# Designing a minibinder against a DUF261 family protein

The target is a DUF261 family protein from Spirochaetales, possibly a single domain of it. Its site is a mostly helical surface, which a 72-residue minibinder meets with its second and third helices.

Target: MLSKQLIAKRIGASGCYFLSIVYHCEKRTGKQVDIIALYDKALTSGWIESDCFMVKPADMIAYLLGIDAKRVDVRHEDLNYKPKSNEMEITRYENRATGTTYAHFVCTKDGAVIYDPYGASSTVTNGKPVSKRIITIK

Starting binder: MTRAEQRARLEEYRRLLEELGRRLPPGVPRSMWELAYGFYEDFYRLWEAGEDVDFPEFVRFFLRFYRVLKAY

Predicted starting complex, target first:
């Protein structure tokens, strides 16, 4: 979807994480999320900053899934972590070859990229995975 | 929709965004307006260059963005 990709690229790395969370929630519920309405709700609720920097990912996920926030955990893990069946994975890629570190978040499963908010990205193609964000639904 | 009609629509949308930017409603983050304007500019550049764009999709996203900005 071109318009979603244009918006994501304007937001930068923080928007990739925001949209990666949305993807996992959409797959889990089977419902499409209006990302513009969500951005407004998330910003006014204090879940994100204006550049989509994620402050309260568990609260946003709980809202999107319609569940109690106490059931949602979001944490950092290293590359060796293997998600459990009740967990969803987001992988941070970095590319340092240009003298500047670019970071990008994508949804992954079983070692494969299953969703890239940019459609395709040079940070994934030319960079390396460095860490994971794990969403656990209890 | 013809290209001339598309151009007229894009010029109207630019005017709406610029008017809104001059007098943002209280509480509207300027960064949200800047995101909407940047989105418009990126689309316009692709459309003007003759790239294969989805004009109806753009209209839906733009009007949703504009509605959100106006609802503050």
């Amino acid at each position: 979807m071109l318009s979603k990709q244009l918006i994501a690229k304007r937001i930068g790395a923080s928007g990739c994480y925001f949209l990666s969370i949305v993807y996992h929630c959409e797959k889990r519920t089977g419902k499409q999320v209006d990302i513009i309405a969500l951005y407004d709700k998330a910003l006014t609720s204090g879940w994100i900053e204006s550049d989509c920097f994620m402050v309260k990912p568990a609260d946003m996920i709980a809202y999107l899934l319609g569940i109690d926030a106490k059931r949602v955990d979001v944490r950092h893990e290293d590359l060796n972590y293997k998600p459990k069946s009740n967990e969803m994975e987001i992988t941070r890629y970095e590319n340092r070859a240009t003298g500047t570190t670019y970071a990008h978040f994508v949804c992954t499963k079983d070692g494969a990229v299953i969703y890239d908010p940019y459609g395709a990205s040079s940070t994934v193609t030319n960079g390396k995975p460095v860490s994971k964000r794990i969403i656990t639904i209890k | 929709m013809t290209r001339a009609e598309q151009r007229a629509r894009l010029e109207e949308y630019r005017r709406l965004l610029e008017e809104l930017g001059r007098r943002l409603p209280p509480g509207v983050p300027r960064s949200m307006w800047e995101l909407a304007y940047g989105f418009y500019e990126d689309f316009y550049r692709l459309w003007e260059a003759g790239e294969d764009v989805d004009f109806p999709e753009f209209v839906r996203f733009f009007l949703r963005f504009y509605r959100v900005l106006k609802a503050y």

All structures and binding effects here are computed predictions, and none has been measured. Each candidate carries binder mutations and is compared with the working design, the best so far.

## Asp34 and the target's first helix

Problem: How does a candidate with R14E and R64S fare?

Solution: It ranks far higher and becomes the working design. In helix 3, Arg64 forms a salt bridge with target Asp34 and touches target Ile36. The compact Ser64 hydrogen-bonds to that aspartate and keeps the isoleucine contact, which binder Val68 loses. Position 14 makes no steady contact either way, yet neither mutation can be credited alone.

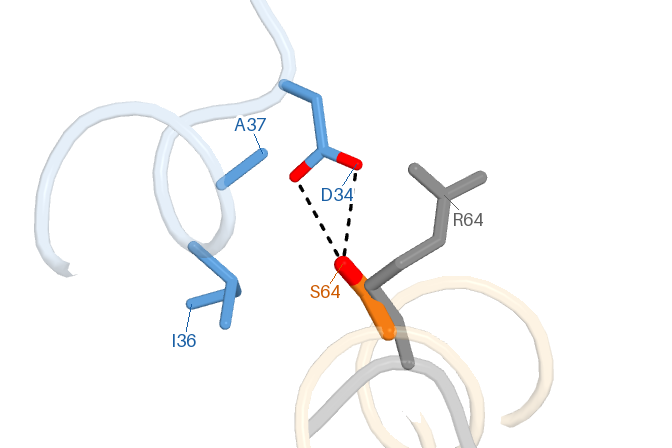
R64S near target Asp34, Ile36 and Ala37, with the old side chain gray, the new one orange and target residues blue. Throughout, dashed lines are the polar contacts of just the one model drawn; the discussion ignores those that don't recur across predictions.

Problem: What does F39L do in helix 2?

Solution: It is predicted to be severely damaging. Phe39 lies against target Ser3, Leu6 and Ile7, whereas the leucine candidate cannot be placed reliably. Hydrophobicity alone seems insufficient without the broad ring.

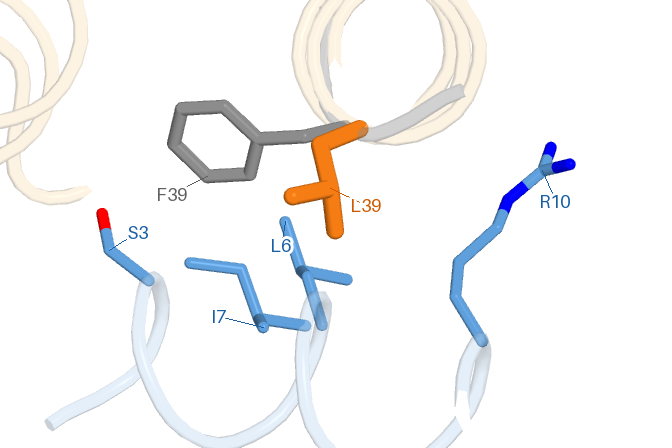
F39L overlaid on the earlier pose, beside target Ser3, Leu6, Ile7 and Arg10.

Problem: What follows from F43L with E57Y?

Solution: The candidate ranks far lower. Phe43 touches target Leu6, while Glu57 hydrogen-bonds to target Ser3 and the backbone of target Met1, Leu2 and Ser3. No dependable binding mode remains. A carboxylate suits the exposed backbone NH groups at a helix's start, probably better than tyrosine, but either mutation could contribute.

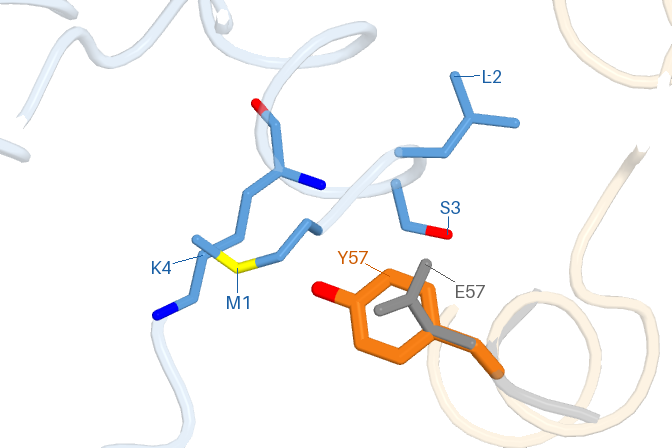
E57Y overlaid on the earlier pose, near target Met1, Leu2, Ser3 and Lys4.

## The flank from Ile36 to Ser50

Problem: Where do S31I and P56D together place the design?

Solution: It ranks higher, and both mutations carry forward. Ser31 only grazes target Tyr39 and Ser50, while the larger Ile31 settles against that serine. Binder Val28 gains contact with target Thr44, and binder Phe43 leaves target Leu6. Closer packing may help, though position 56, without steady target contact before or after, could also matter.

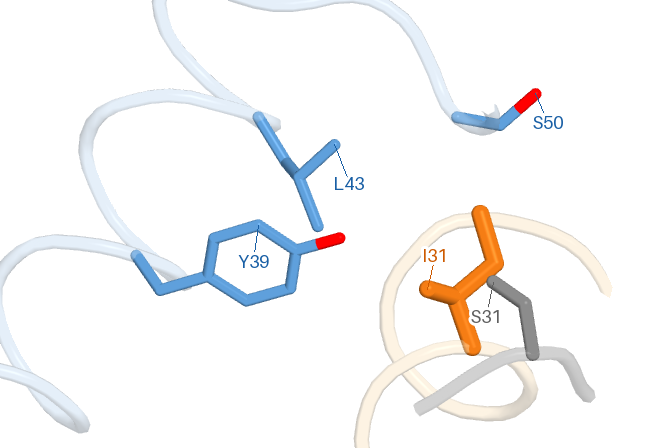
S31I beside target Tyr39, Leu43 and Ser50.

Problem: How do V28I and Y72L perform together?

Solution: The pair is predicted to be strongly damaging. Ile28 touches target Leu43 and Thr44, as valine does. Tyr72 hydrogen-bonds to target Asp40, but Leu72 has no hydroxyl and hardly reaches it. Binder Gly38 and Asp42 also lose interactions with target Arg10. The missing tyrosine bond is a plausible cause, though not isolated here.

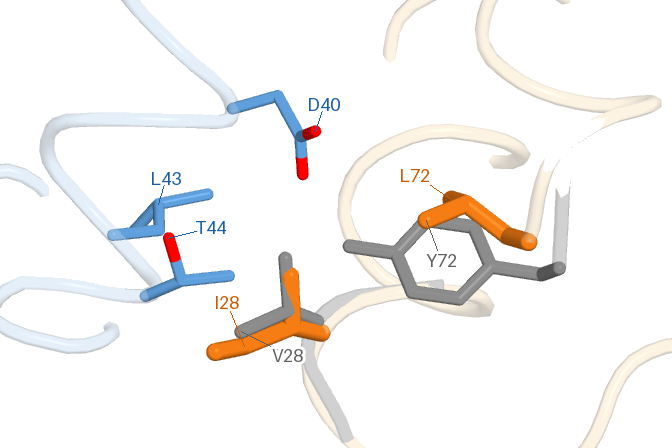
V28I and Y72L with target Asp40, Leu43 and Thr44.

Problem: What happens with M32A and S64E?

Solution: This candidate ranks far lower. Met32 rests on target Tyr39 and Asp40, and Ser64 on target Ile36; after mutation, the binder's position is uncertain. Alanine may leave a gap, and glutamate may be repelled by target Asp34.

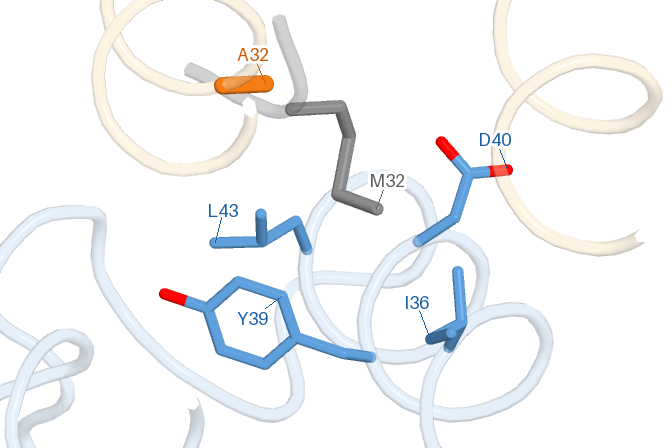
M32A superimposed on the earlier pose, among target Ile36, Tyr39, Asp40 and Leu43.

Problem: And M32Q combined with Y72R?

Solution: The combination is predicted to be highly damaging. No credible complex is modelled to replace the contacts of Met32 and Tyr72. Glutamine is about as long as methionine but polar, perhaps a poor match for target Tyr39. Arginine could in principle pair with target Asp40, but that is no rescue here.

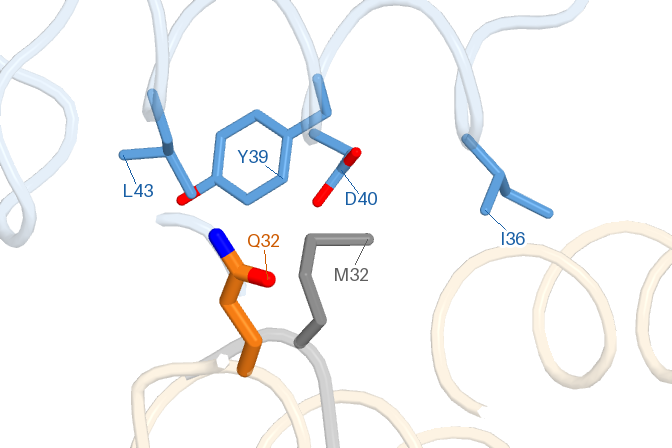
M32Q superimposed on the earlier pose, near target Tyr39 and Asp40.

Problem: What comes of M32L with S64D?

Solution: It ranks far lower, without a trustworthy binding mode. Branched leucine may not follow methionine's path along target Tyr39, and Asp64 would bring negative charge near target Asp34. Every mutation of Met32 has had a partner, so its own importance stays unproven.

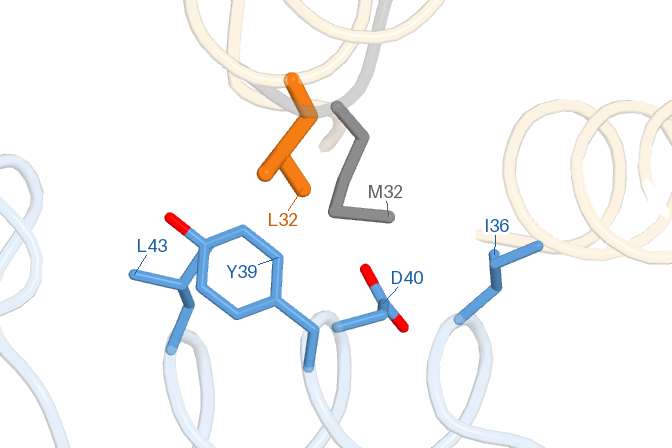
M32L set onto the earlier pose, by target Ile36, Tyr39, Asp40 and Leu43.

Problem: How does the design respond to I31R and G38N?

Solution: These mutations are predicted to be very damaging. Ile31 contacts target Ser50, and the backbone of Gly38 hydrogen-bonds to target Arg10; the candidate cannot be positioned with confidence. Both replacements add bulk and polarity, so either might crowd the interface.

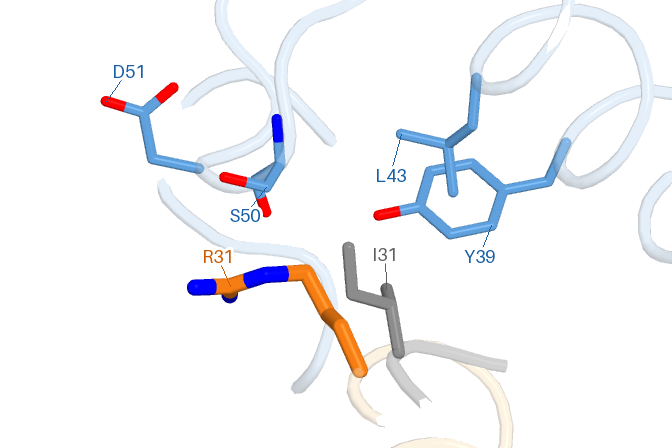
I31R set onto the earlier pose, near target Tyr39, Leu43, Ser50 and Asp51.

## The surface around Ile7

Problem: What is the effect of F39V plus S64T?

Solution: The candidate ranks far lower, and its placement is unreliable. Valine, like leucine earlier, probably cannot cover target Ser3, Leu6 and Ile7 as Phe39 does. Threonine adds a methyl group near target Ile36, with no separable effect.

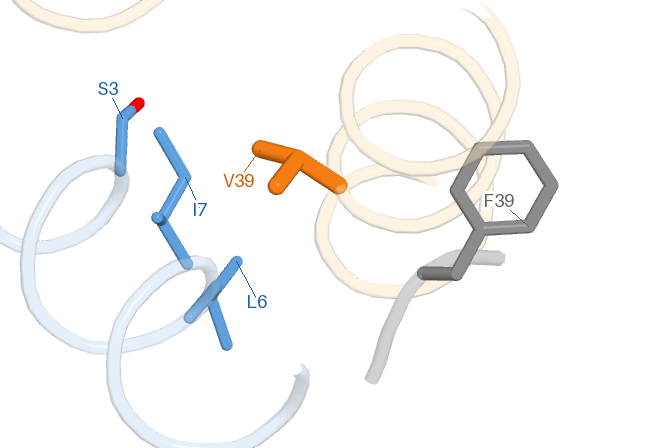
F39V facing target Ser3, Leu6 and Ile7.

Problem: How do F61M and F65W compare with the working design?

Solution: Together they are predicted to be severely damaging. Phe61 spans target Ser3, Lys4, Ile7, Ile35 and Ile36, and Phe65 shares target Ile7 and Ile36. No convincing complex emerges with the replacements. Methionine gives up a flat ring and tryptophan enlarges one, so either may spoil the fit.

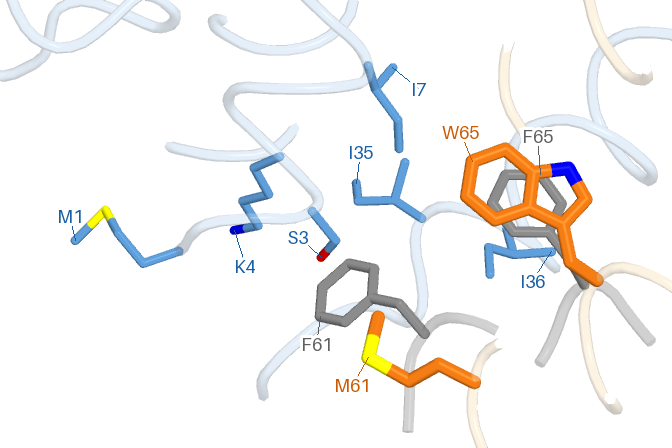
F61M and F65W among target Ser3, Lys4, Ile7, Ile35 and Ile36.

Problem: What does L35F do alone?

Solution: It ranks far lower. Leu35 nestles among target Ile7, Arg10, Ile11 and Tyr39, while the phenylalanine candidate has no well-defined position. This largely hydrophobic hollow appears to need a side chain of leucine's size and shape.

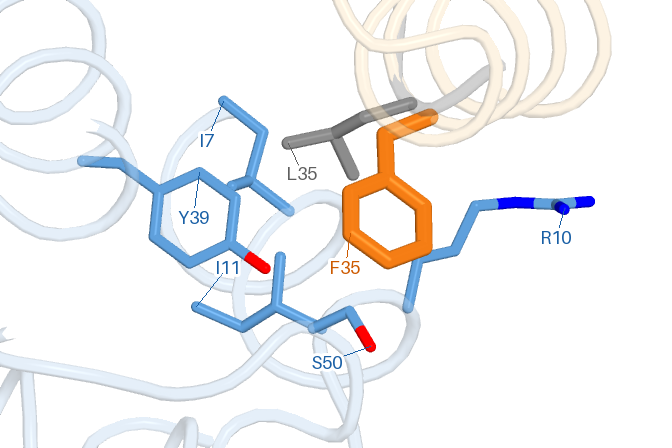
L35F overlaid on the earlier pose, among target Ile7, Arg10, Ile11 and Tyr39.

## The rim and its neighbours

Problem: What results from Y72K?

Solution: The mutation is predicted to be strongly damaging. Tyr72 both leans on target Asp40 and hydrogen-bonds to it; lysine, despite its complementary charge, yields no reliable complex. Taken with the leucine and arginine candidates, this suggests that a hydroxyl held on a rigid ring matters.

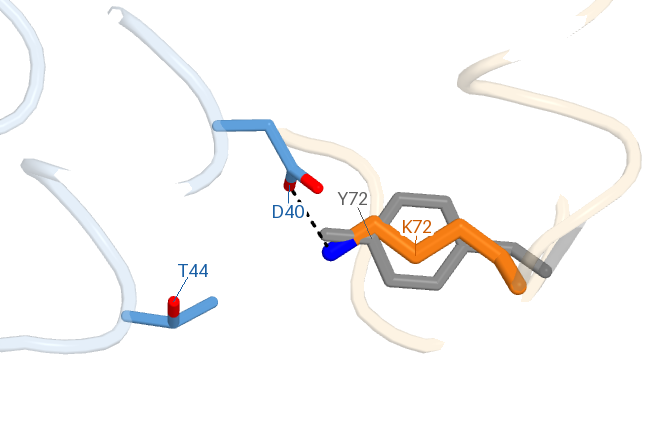
Y72K near target Asp40 and Thr44.

Problem: How does V28I fare by itself?

Solution: It is predicted to be advantageous and joins the working design. Ile28 keeps valine's contacts with target Leu43 and Thr44, and binder Met32 now reaches that leucine too, although binder Leu35 and Gly38 lose touch with target Arg10. The extra carbon may fill this flank better. The result also points to Y72L as the liability in their earlier pairing.

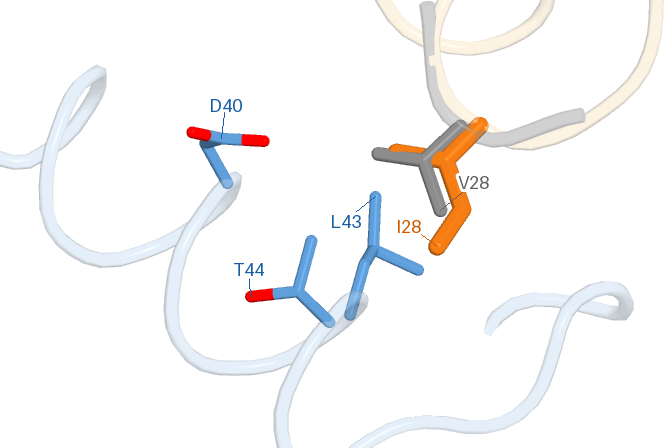
V28I beside target Asp40, Leu43 and Thr44.

Problem: What about E57H?

Solution: It ranks far lower. Glu57 caps the start of the target's first helix, bonding to the backbone from Met1 to Ser3, but the histidine candidate finds no dependable placement. An imidazole probably cannot reproduce the carboxylate's hydrogen bonds.

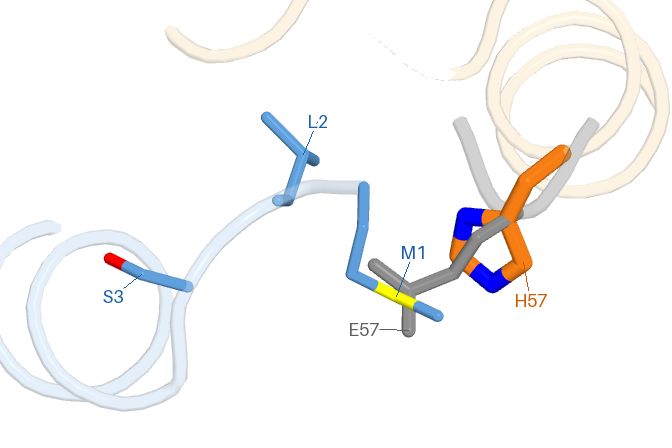
E57H next to target Met1, Leu2 and Ser3.

Problem: How do L35S and E57V turn out?

Solution: The pair is predicted to be very damaging. Ser35 hydrogen-bonds to the backbone of target Arg10 but gives up leucine's contacts with target Ile7, Ile11 and Tyr39. Val57 touches target Ser3 without any capping bonds. Binder Met32 and Tyr72 also lose packing. The new bond apparently cannot repay these losses, though the mutations' shares are unknown.

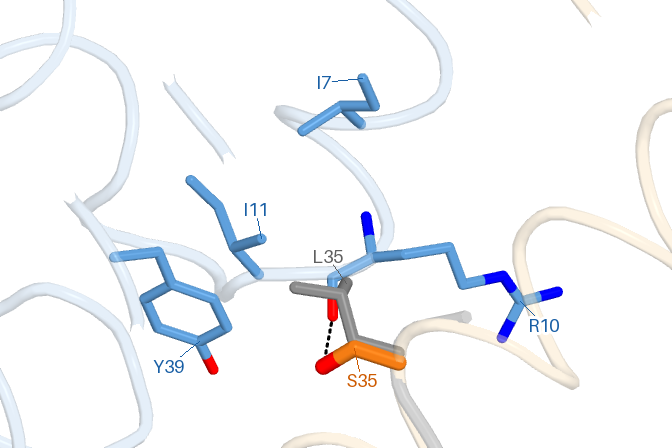
L35S among target Ile7, Arg10, Ile11 and Tyr39.

## What this target wants

The best design carries R14E, V28I, S31I, P56D and R64S. It ranks far higher than the start, with a confidently predicted interface.

Final binder: MTRAEQRARLEEYERLLEELGRRLPPGIPRIMWELAYGFYEDFYRLWEAGEDVDFDEFVRFFLSFYRVLKAY

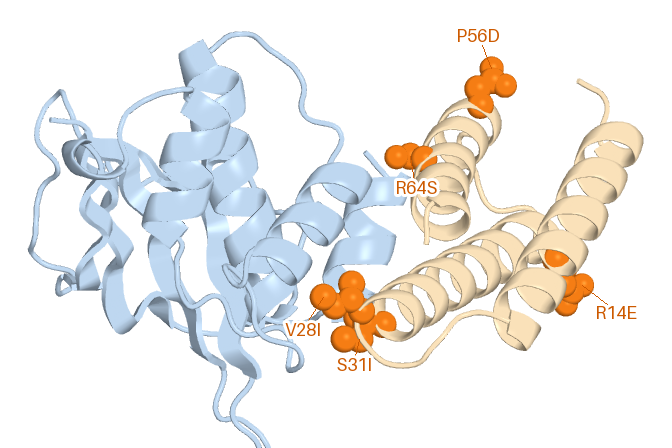
The whole final complex, with the target pale blue, the binder pale orange and side chains that differ from the start as orange spheres.

The predictions favor a closely fitted hydrophobic core around target Ile7, built from binder Leu35, Phe39, Phe61 and Phe65. On the flank, they favor binder Ile28 against target Leu43 and Thr44. Binder Ile31, Met32 and a small Ser64 also appear suitable, though that evidence, like that for Phe61 and Phe65, comes from paired mutations.

Polar anchors complete the modelled interface. Binder Glu57 caps the target's first helix, and binder Tyr72 bonds to target Asp40. Binder Asp42 and Arg67, neither tested by mutation, form salt bridges with target Arg10 and Asp34, respectively.

The predictions argue against shrinking binder Phe39, resizing Leu35, removing the carboxylate at 57, or trading Tyr72 for a positive charge. More tentatively, they discourage acids at 64 and added polar bulk at 31 or 38.